Client: The target is an HPt domain-containing protein from an Alphaproteobacteria bacterium: MAAESEALQLIADEFVNSLPERMTAIEMAFDTLAKAPSEADLLNDFYHKVHNLAGSSGTFGFSQFSEIARKILNFLEPSIKGLSPLTDDVIRIVDPVLQELILESRAPVQLEGWL

My starting minibinder is: SEEEIDEEFKEEAKSYLRILKRLAKKLPGGDLKKALRILKKVVRKLKSDEEDDDFLEIMQSHLDKMERFIEKNPGVEKKFEKIIEEQ

A model of the two together, with the target as the first chain:
């Protein structure tokens, strides 16, 4: 029962409290990207936001939430690396995964014993 | 004036003040300064694993500002505790 463990859980609680605003920003970035999928800056912005979310959520023991976010990243990876253009097919695949992510963000499951 | 400075600081750090209050309650004497040090240490450790995390960057920035303000204003911890209670 170290004060550091309590601090860590309090930070994780604050991360969850920040999710509504964070998910709104991600959803807006996705909508903007979907309208102009050839814009590299829009792709990089959406990817960075989702990547940041996946890292933070994994750190705080929200493994399932983080895995949903990483599915999105995996679909975007070829385009991020410049190997292929971002297609409407990929956007159509990402859309329902993003909706799953939004739904989970409302009450993300934290891994027991993650401290 | 002091009210203007305190209000601006309070508005930016409102949620982190709640975290500090909760942590301080777990410490001997409700030591807010020690709670801040512990919280900064934990945030620093977390950032070393995820350096490009916007959430942790913002939290670190606010905690650093709080620490500098407290160091320049000895005894201000009681003012923070009063502000937190008003939340």
């Amino acid at each position: 029962m170290a004060a550091e463990s309590e601090a860590l859980q309090l930070i994780a609680d604050e991360f969850v409290n920040s999710l509504p605003e964070r998910m709104t920003a991600i959803e807006m970035a996705f909508d903007t990207l979907a309208k102009a999928p050839s814009e590299a800056d829009l792709l990089n912005d959406f990817y960075h936001k989702v990547h940041n979310l996946a890292g933070s959520s994994g750190t705080f023991g929200f493994s399932q939430f983080s895995e949903i976010a990483r599915k999105i990243l995996n679909f975007l990876e070829p385009s991020i690396k410049g190997l292929s253009p971002l297609t409407d097919d990929v956007i159509r695949i990402v859309d329902p995964v993003l909706q799953e992510l939004i739904l989970e963000s409302r009450a993300p499951v934290q891994l027991e014993g993650w401290l | 004036s002091e009210e203007e400075i305190d209000e601006e600081f309070k508005e930016e750090a409102k949620s982190y003040l709640r975290i500090l209050k909760r942590l301080a309650k777990k410490l001997p004497g409700g030591d807010l300064k020690k709670a801040l040090r512990i919280l900064k240490k934990v945030v620093r450790k977390l950032k070393s694993d995820e350096e490009d995390d916007d959430f942790l960057e913002i939290m670190q920035s606010h905690l650093d500002k709080m620490e500098r303000f407290i160091e320049k204003n000895p005894g201000v911890e009681k003012k923070f505790e009063k502000i937190i209670e008003e939340q």

Consultant: All structures and binding effects here are computed predictions rather than laboratory measurements.

Client: What is the expected affinity change for the L23E, L46M mutant?

Consultant: A large predicted decrease. Originally, binder Leu23 in helix 1 rests against target Glu6 and Ala7, and Leu46 in helix 2 against the target's hydrophobic Leu8, Ile11 and Phe60. The mutant has no reliable docked position, so its contacts can't be read. A negative charge near Glu6 may be unwelcome, but either mutation could be responsible.

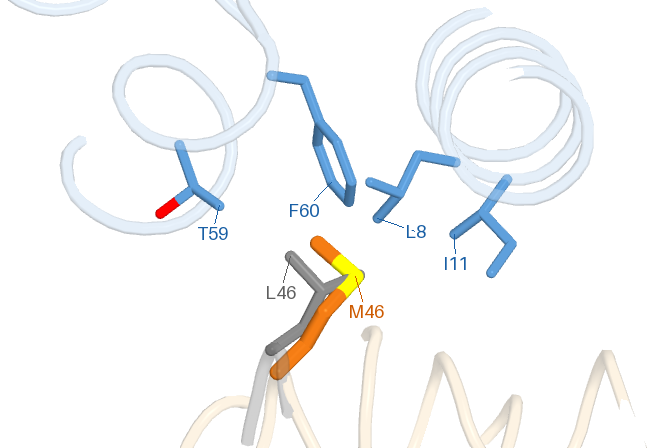
L46M beside target Leu8, Ile11, Thr59 and Phe60, with the old side chain gray, the new one orange and target residues blue. These views use one predicted model apiece and draw its polar contacts as dashes; the text follows the consensus of the predictions, so the two can differ.

Client: I'm worried L46F might wreck binding. Should I be?

Consultant: No, predicted binding stays about level, and the baseline stands. The bulkier ring keeps target Leu8 but lets go of Ile11 and Phe60. Binder Leu56 now reaches Phe60, while binder Lys45 loses its salt bridge to target Glu4. Gains and losses may roughly cancel.

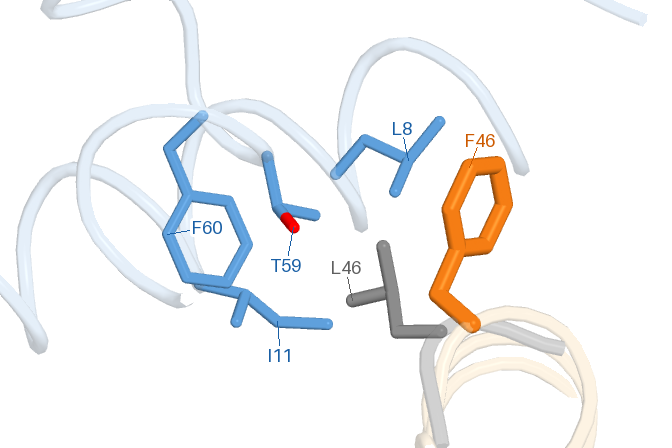
L46F with target Leu8, Ile11, Thr59 and Phe60.

Client: A basic question, but what does D53S do to affinity?

Consultant: It raises predicted affinity, and becomes the baseline. In the loop between binder helices 2 and 3, serine hydrogen-bonds to target Ser56 just as aspartate does. The gain is nearby: binder Glu50 settles against Ser56, bonding to its side chain and backbone. Removing a charge from this acidic loop may let Glu50 move in.

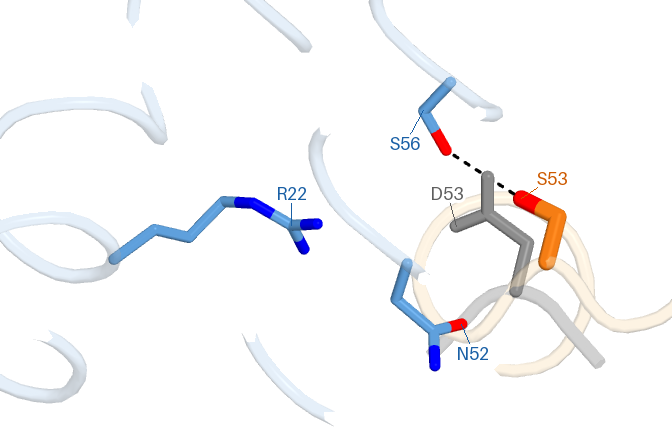
D53S with target Arg22, Asn52 and Ser56.

Client: Which direction does binding move with L46F, now that Ser53 is present?

Consultant: Sharply downward in the prediction, so Leu46 stays. The ring keeps target Leu8 and Phe60 and adds Thr59 and Trp114, but loses Ile11. Binder Glu50 also stops nestling against target Ser56. The ring and loop may compete for room, though the contacts hardly explain so large a drop.

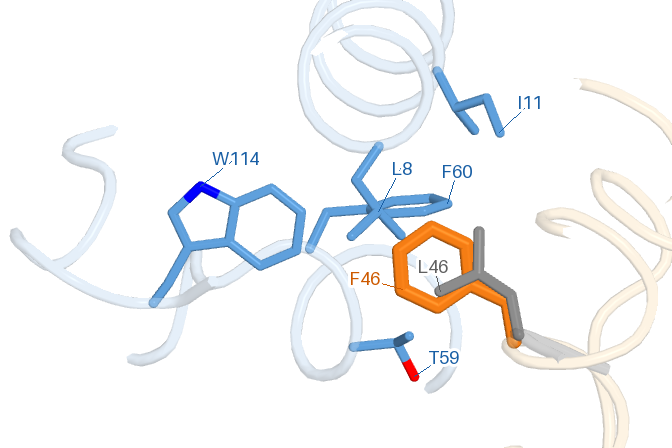
L46F with target Leu8, Ile11, Thr59, Phe60 and Trp114.

Client: What affinity change is expected for D52P?

Consultant: A predicted decrease, so it is dropped. Binder Asp52 only grazes target His48 and Asn52, and proline grazes just Asn52. However, binder Glu50 loses its bond to the target's Ser56 backbone, and helix 1 sheds contacts with target Ala3 and Glu14. Proline restricts the backbone and may distort the loop.

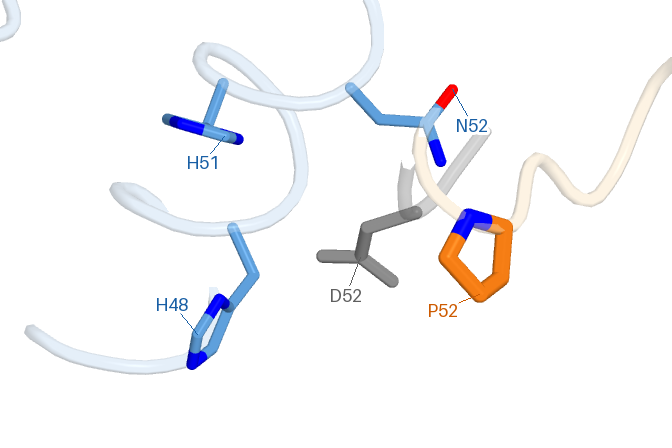
D52P with target His48, His51 and Asn52.

Client: Should I worry about V42A with D49K?

Consultant: No, the pair should enhance binding, and both join the baseline. In helix 2, Val42 touches target Glu4, Ala7, Leu8 and Ile11, whereas alanine keeps only Ala7 and Leu8. Asp49 has no lasting contact, and lysine brushes target Trp114 and Leu115. Binder Leu23 gains target Leu10, Leu46 gains Trp114, and binder Arg22 forms a salt bridge with Glu6. The smaller alanine may let the helices settle differently, but neither mutation can be credited alone.

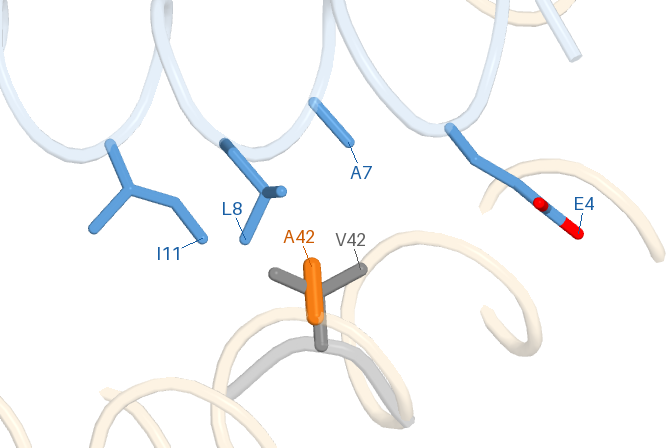
V42A with target Glu4, Ala7, Leu8 and Ile11.

Client: What do I19L and L23Y together do to affinity?

Consultant: They greatly reduce predicted affinity, and neither is kept. Leu19 covers target Leu10 and Glu14 as isoleucine does. Tyr23 retains target Glu6, Ala7 and Leu10 and adds a hydrogen bond to Ala3's backbone. Yet binder Ser15 loses its bond to Glu14, and binder Arg22 its bridge to Glu6. The larger ring or reshaped residue 19 may displace helix 1.

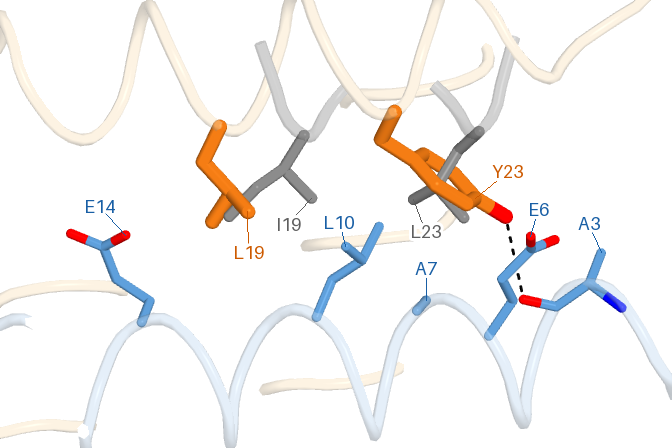
L23Y and I19L with target Ala3, Glu6, Ala7, Leu10 and Glu14.

Client: Which way does binding go with L56M?

Consultant: Downward, by prediction, so the baseline holds. Binder Leu56 in helix 3 leans on target Phe60. Methionine keeps that and reaches Ile11 too, so the contacts don't explain the decline. Its more flexible chain may cost more to hold still.

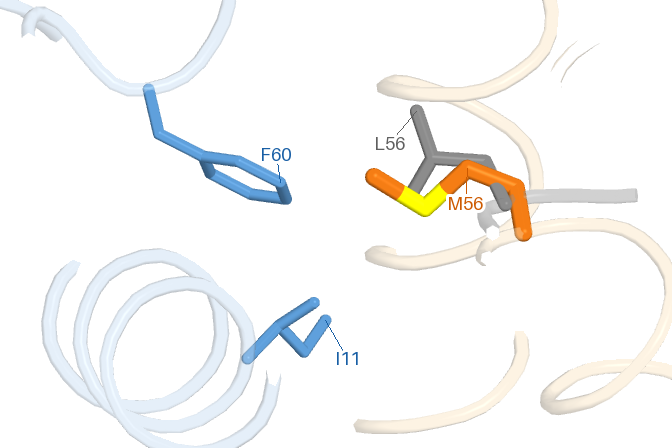
L56M with target Ile11 and Phe60.

Client: What change should I expect from R22L plus M59E?

Consultant: A steep fall in predicted affinity, so both are set aside. In helix 1, leucine preserves binder Arg22's contact with target Leu10 but cannot form its salt bridge to Glu6. In helix 3, Met59 lies across target Ile11 and Glu14, while glutamate holds neither. An acid plausibly suits neither that hydrophobic side chain nor that like charge, though the two mutations' effects aren't separated.

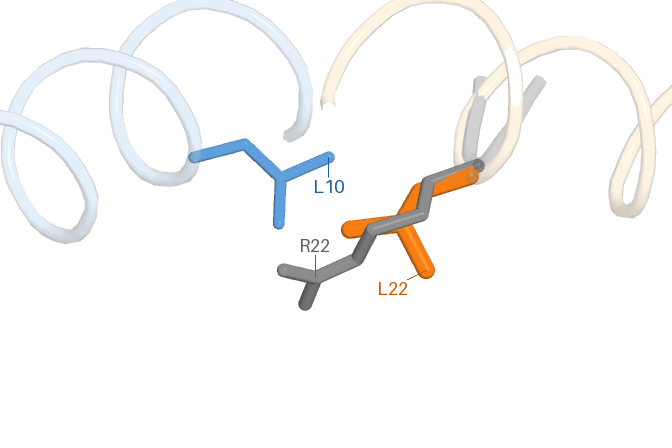
R22L with target Leu10, the old binder overlaid on the new pose.

Client: Could M59L damage binding?

Consultant: Yes, binding is predicted to worsen, and Met59 stays. Leucine retains target Ile11 but loses Glu14, and binder Arg22's bridge to Glu6 disappears. Since glutamate also loses Glu14, this position seems to need methionine's long, uncharged reach.

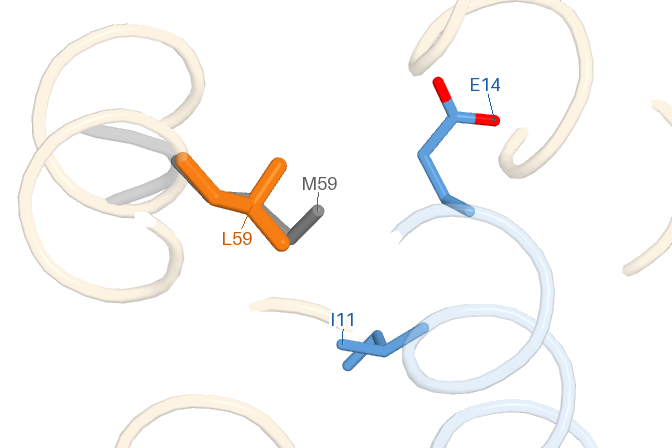
M59L with target Ile11 and Glu14.

Client: What does I38V with F55Y do to affinity?

Consultant: It lowers predicted affinity substantially, so neither carries forward. In helix 2, the shorter Val38 keeps target Ala3 but loses Glu4. In helix 3, Phe55 sits against target Glu14, Phe15 and Phe60. Tyrosine bonds to Phe15's backbone but gives up Glu14, as does binder Met59. Accommodating the hydroxyl may shift the helix, although the valine could also contribute.

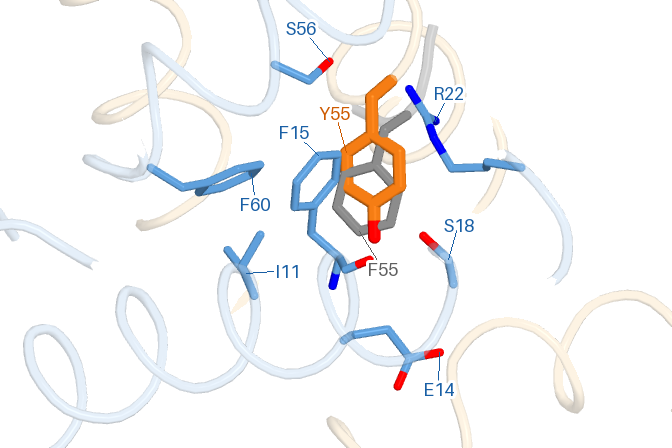
F55Y with target Ile11, Glu14, Phe15, Ser18, Arg22, Ser56 and Phe60.

Client: Which direction does F69M take binding?

Consultant: Upward in the prediction, making this the baseline. Neither side chain at this helix 3 position touches the target consistently. Binder Phe55 regains target Ile11, lost with V42A and D49K, while binder Arg22 loses its bridge to Glu6. The contacts give no clear explanation, and any benefit is presumably indirect, through the binder's own packing.

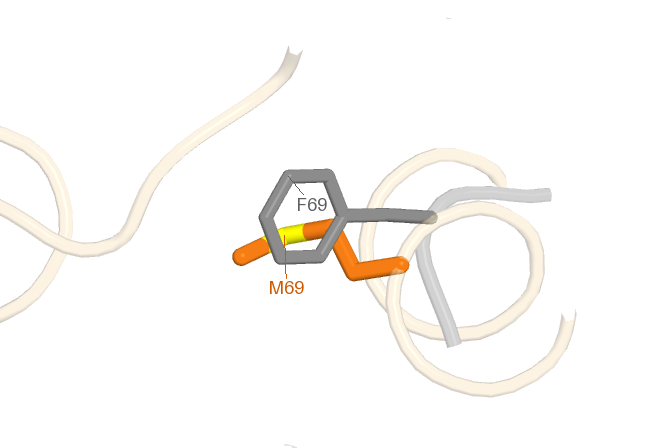
F69M, with no target residue close enough to be drawn.

Client: What is the expected affinity change for D54E?

Consultant: None to speak of in the prediction, so Asp54 remains. At the start of helix 3, it makes a salt bridge with target Arg22, and both a backbone hydrogen bond and close contact with target Asn52. The longer glutamate merely skims Asn52. Perhaps those polar contacts contribute little because water competes for them.

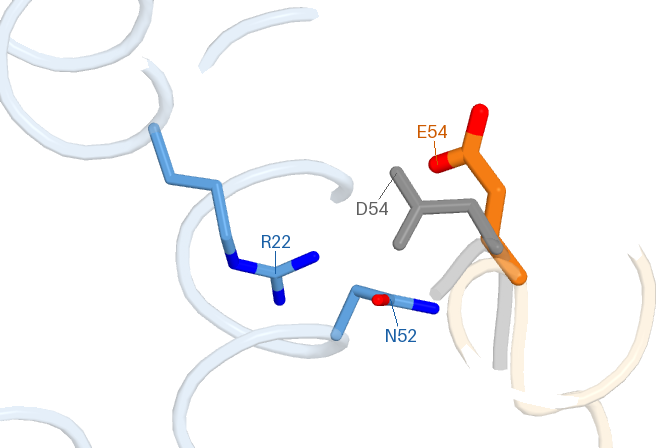
D54E with target Arg22 and Asn52.

Client: Might L23R with K45E wreck binding?

Consultant: Yes, predicted binding is much worse, and both are discarded. Arg23 reaches target Ala3 and forms a salt bridge with Glu6, but abandons leucine's packing on Ala7 and Leu10. Position 45 in helix 2 only grazes target Leu8 either way, though glutamate could repel target Glu4. Losing the hydrophobic fit may outweigh the new bridge, but Leu23 is not changed alone.

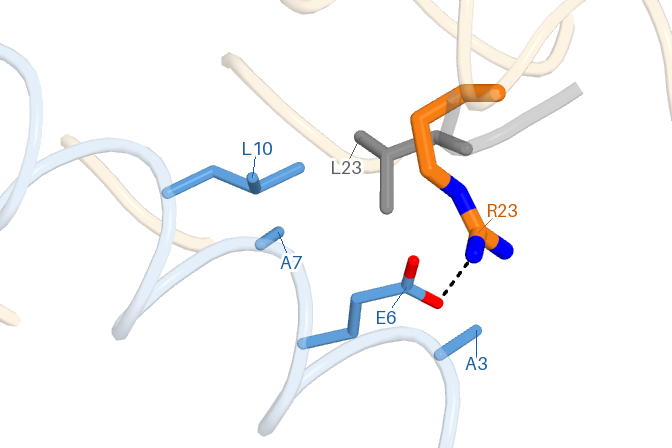
L23R with target Ala3, Glu6, Ala7 and Leu10.

Client: What does L46S do to affinity?

Consultant: It cuts predicted affinity heavily, so the baseline is unchanged. Binder Leu46 covers target Leu8, Ile11, Phe60 and Trp114, while serine scarcely reaches Leu8, Thr59 and Phe60. A small polar side chain probably leaves this hydrophobic pocket unfilled.

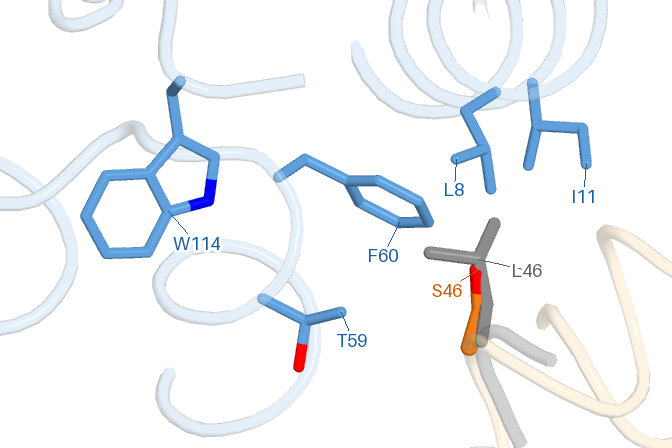
L46S with target Leu8, Ile11, Thr59, Phe60 and Trp114.

Client: Which way does binding move with L46F and E50D?

Consultant: Upward, according to the prediction, and both are kept. Phe46 holds all of leucine's partners, including target Ile11 this time, and adds Thr59. The shorter Asp50 preserves the bonds to target Ser56, loses Gly55, and rests against Thr59 instead of bonding to it. Aspartate may make room for the ring, but the baseline has also changed since the earlier L46F mutants, so the cause is uncertain.

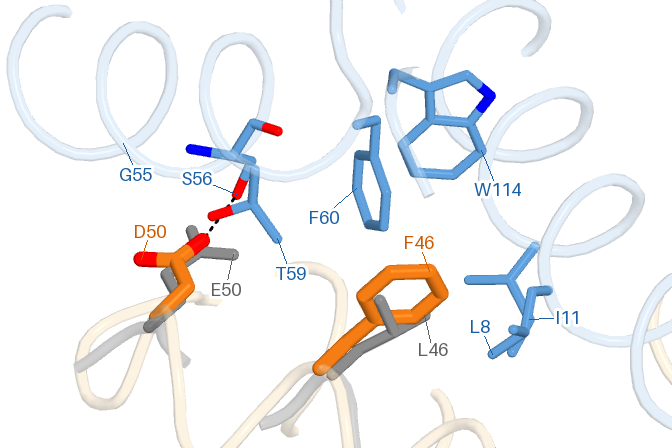
L46F and E50D with target Leu8, Ile11, Gly55, Ser56, Thr59, Phe60 and Trp114.

Client: Which design is best overall?

Consultant: The one carrying V42A, L46F, D49K, E50D, D53S and F69M. It has a confidently modelled interface and is predicted to bind far better than the start: SEEEIDEEFKEEAKSYLRILKRLAKKLPGGDLKKALRILKKAVRKFKSKDEDSDFLEIMQSHLDKMERMIEKNPGVEKKFEKIIEEQ

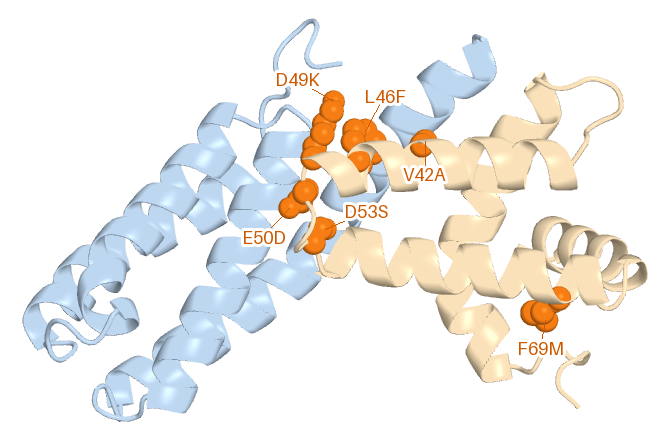
The final complex, with the target pale blue, the binder pale orange and side chains that differ from the start as orange spheres.

Client: What does this target want from a binder?

Consultant: The predictions favor hydrophobic cover over target Leu8, Ile11, Phe15, Phe60 and Trp114. That means Phe55, Leu56 and the long Met59 on the binder, plus a sizeable nonpolar residue at 46. Leucine serves there, and phenylalanine comes out ahead only in the design with Asp50. Binder Ile19, Leu23, Ile38 and the small Ala42 line the target helix running from Ala3 to Glu14. Around this core, Ser15 bonds to target Glu14, while short polar loop residues, Asp50 and Ser53, hold target Ser56.

The predictions disfavor serine at binder position 46, proline at 52, methionine at 56 and leucine at 59. Charged or aromatic residues at 23, tyrosine at 55 and glutamate at 59 also look unfavorable, though each appears only with another mutation. Avoid giving up hydrophobic packing merely to gain a hydrogen bond or salt bridge.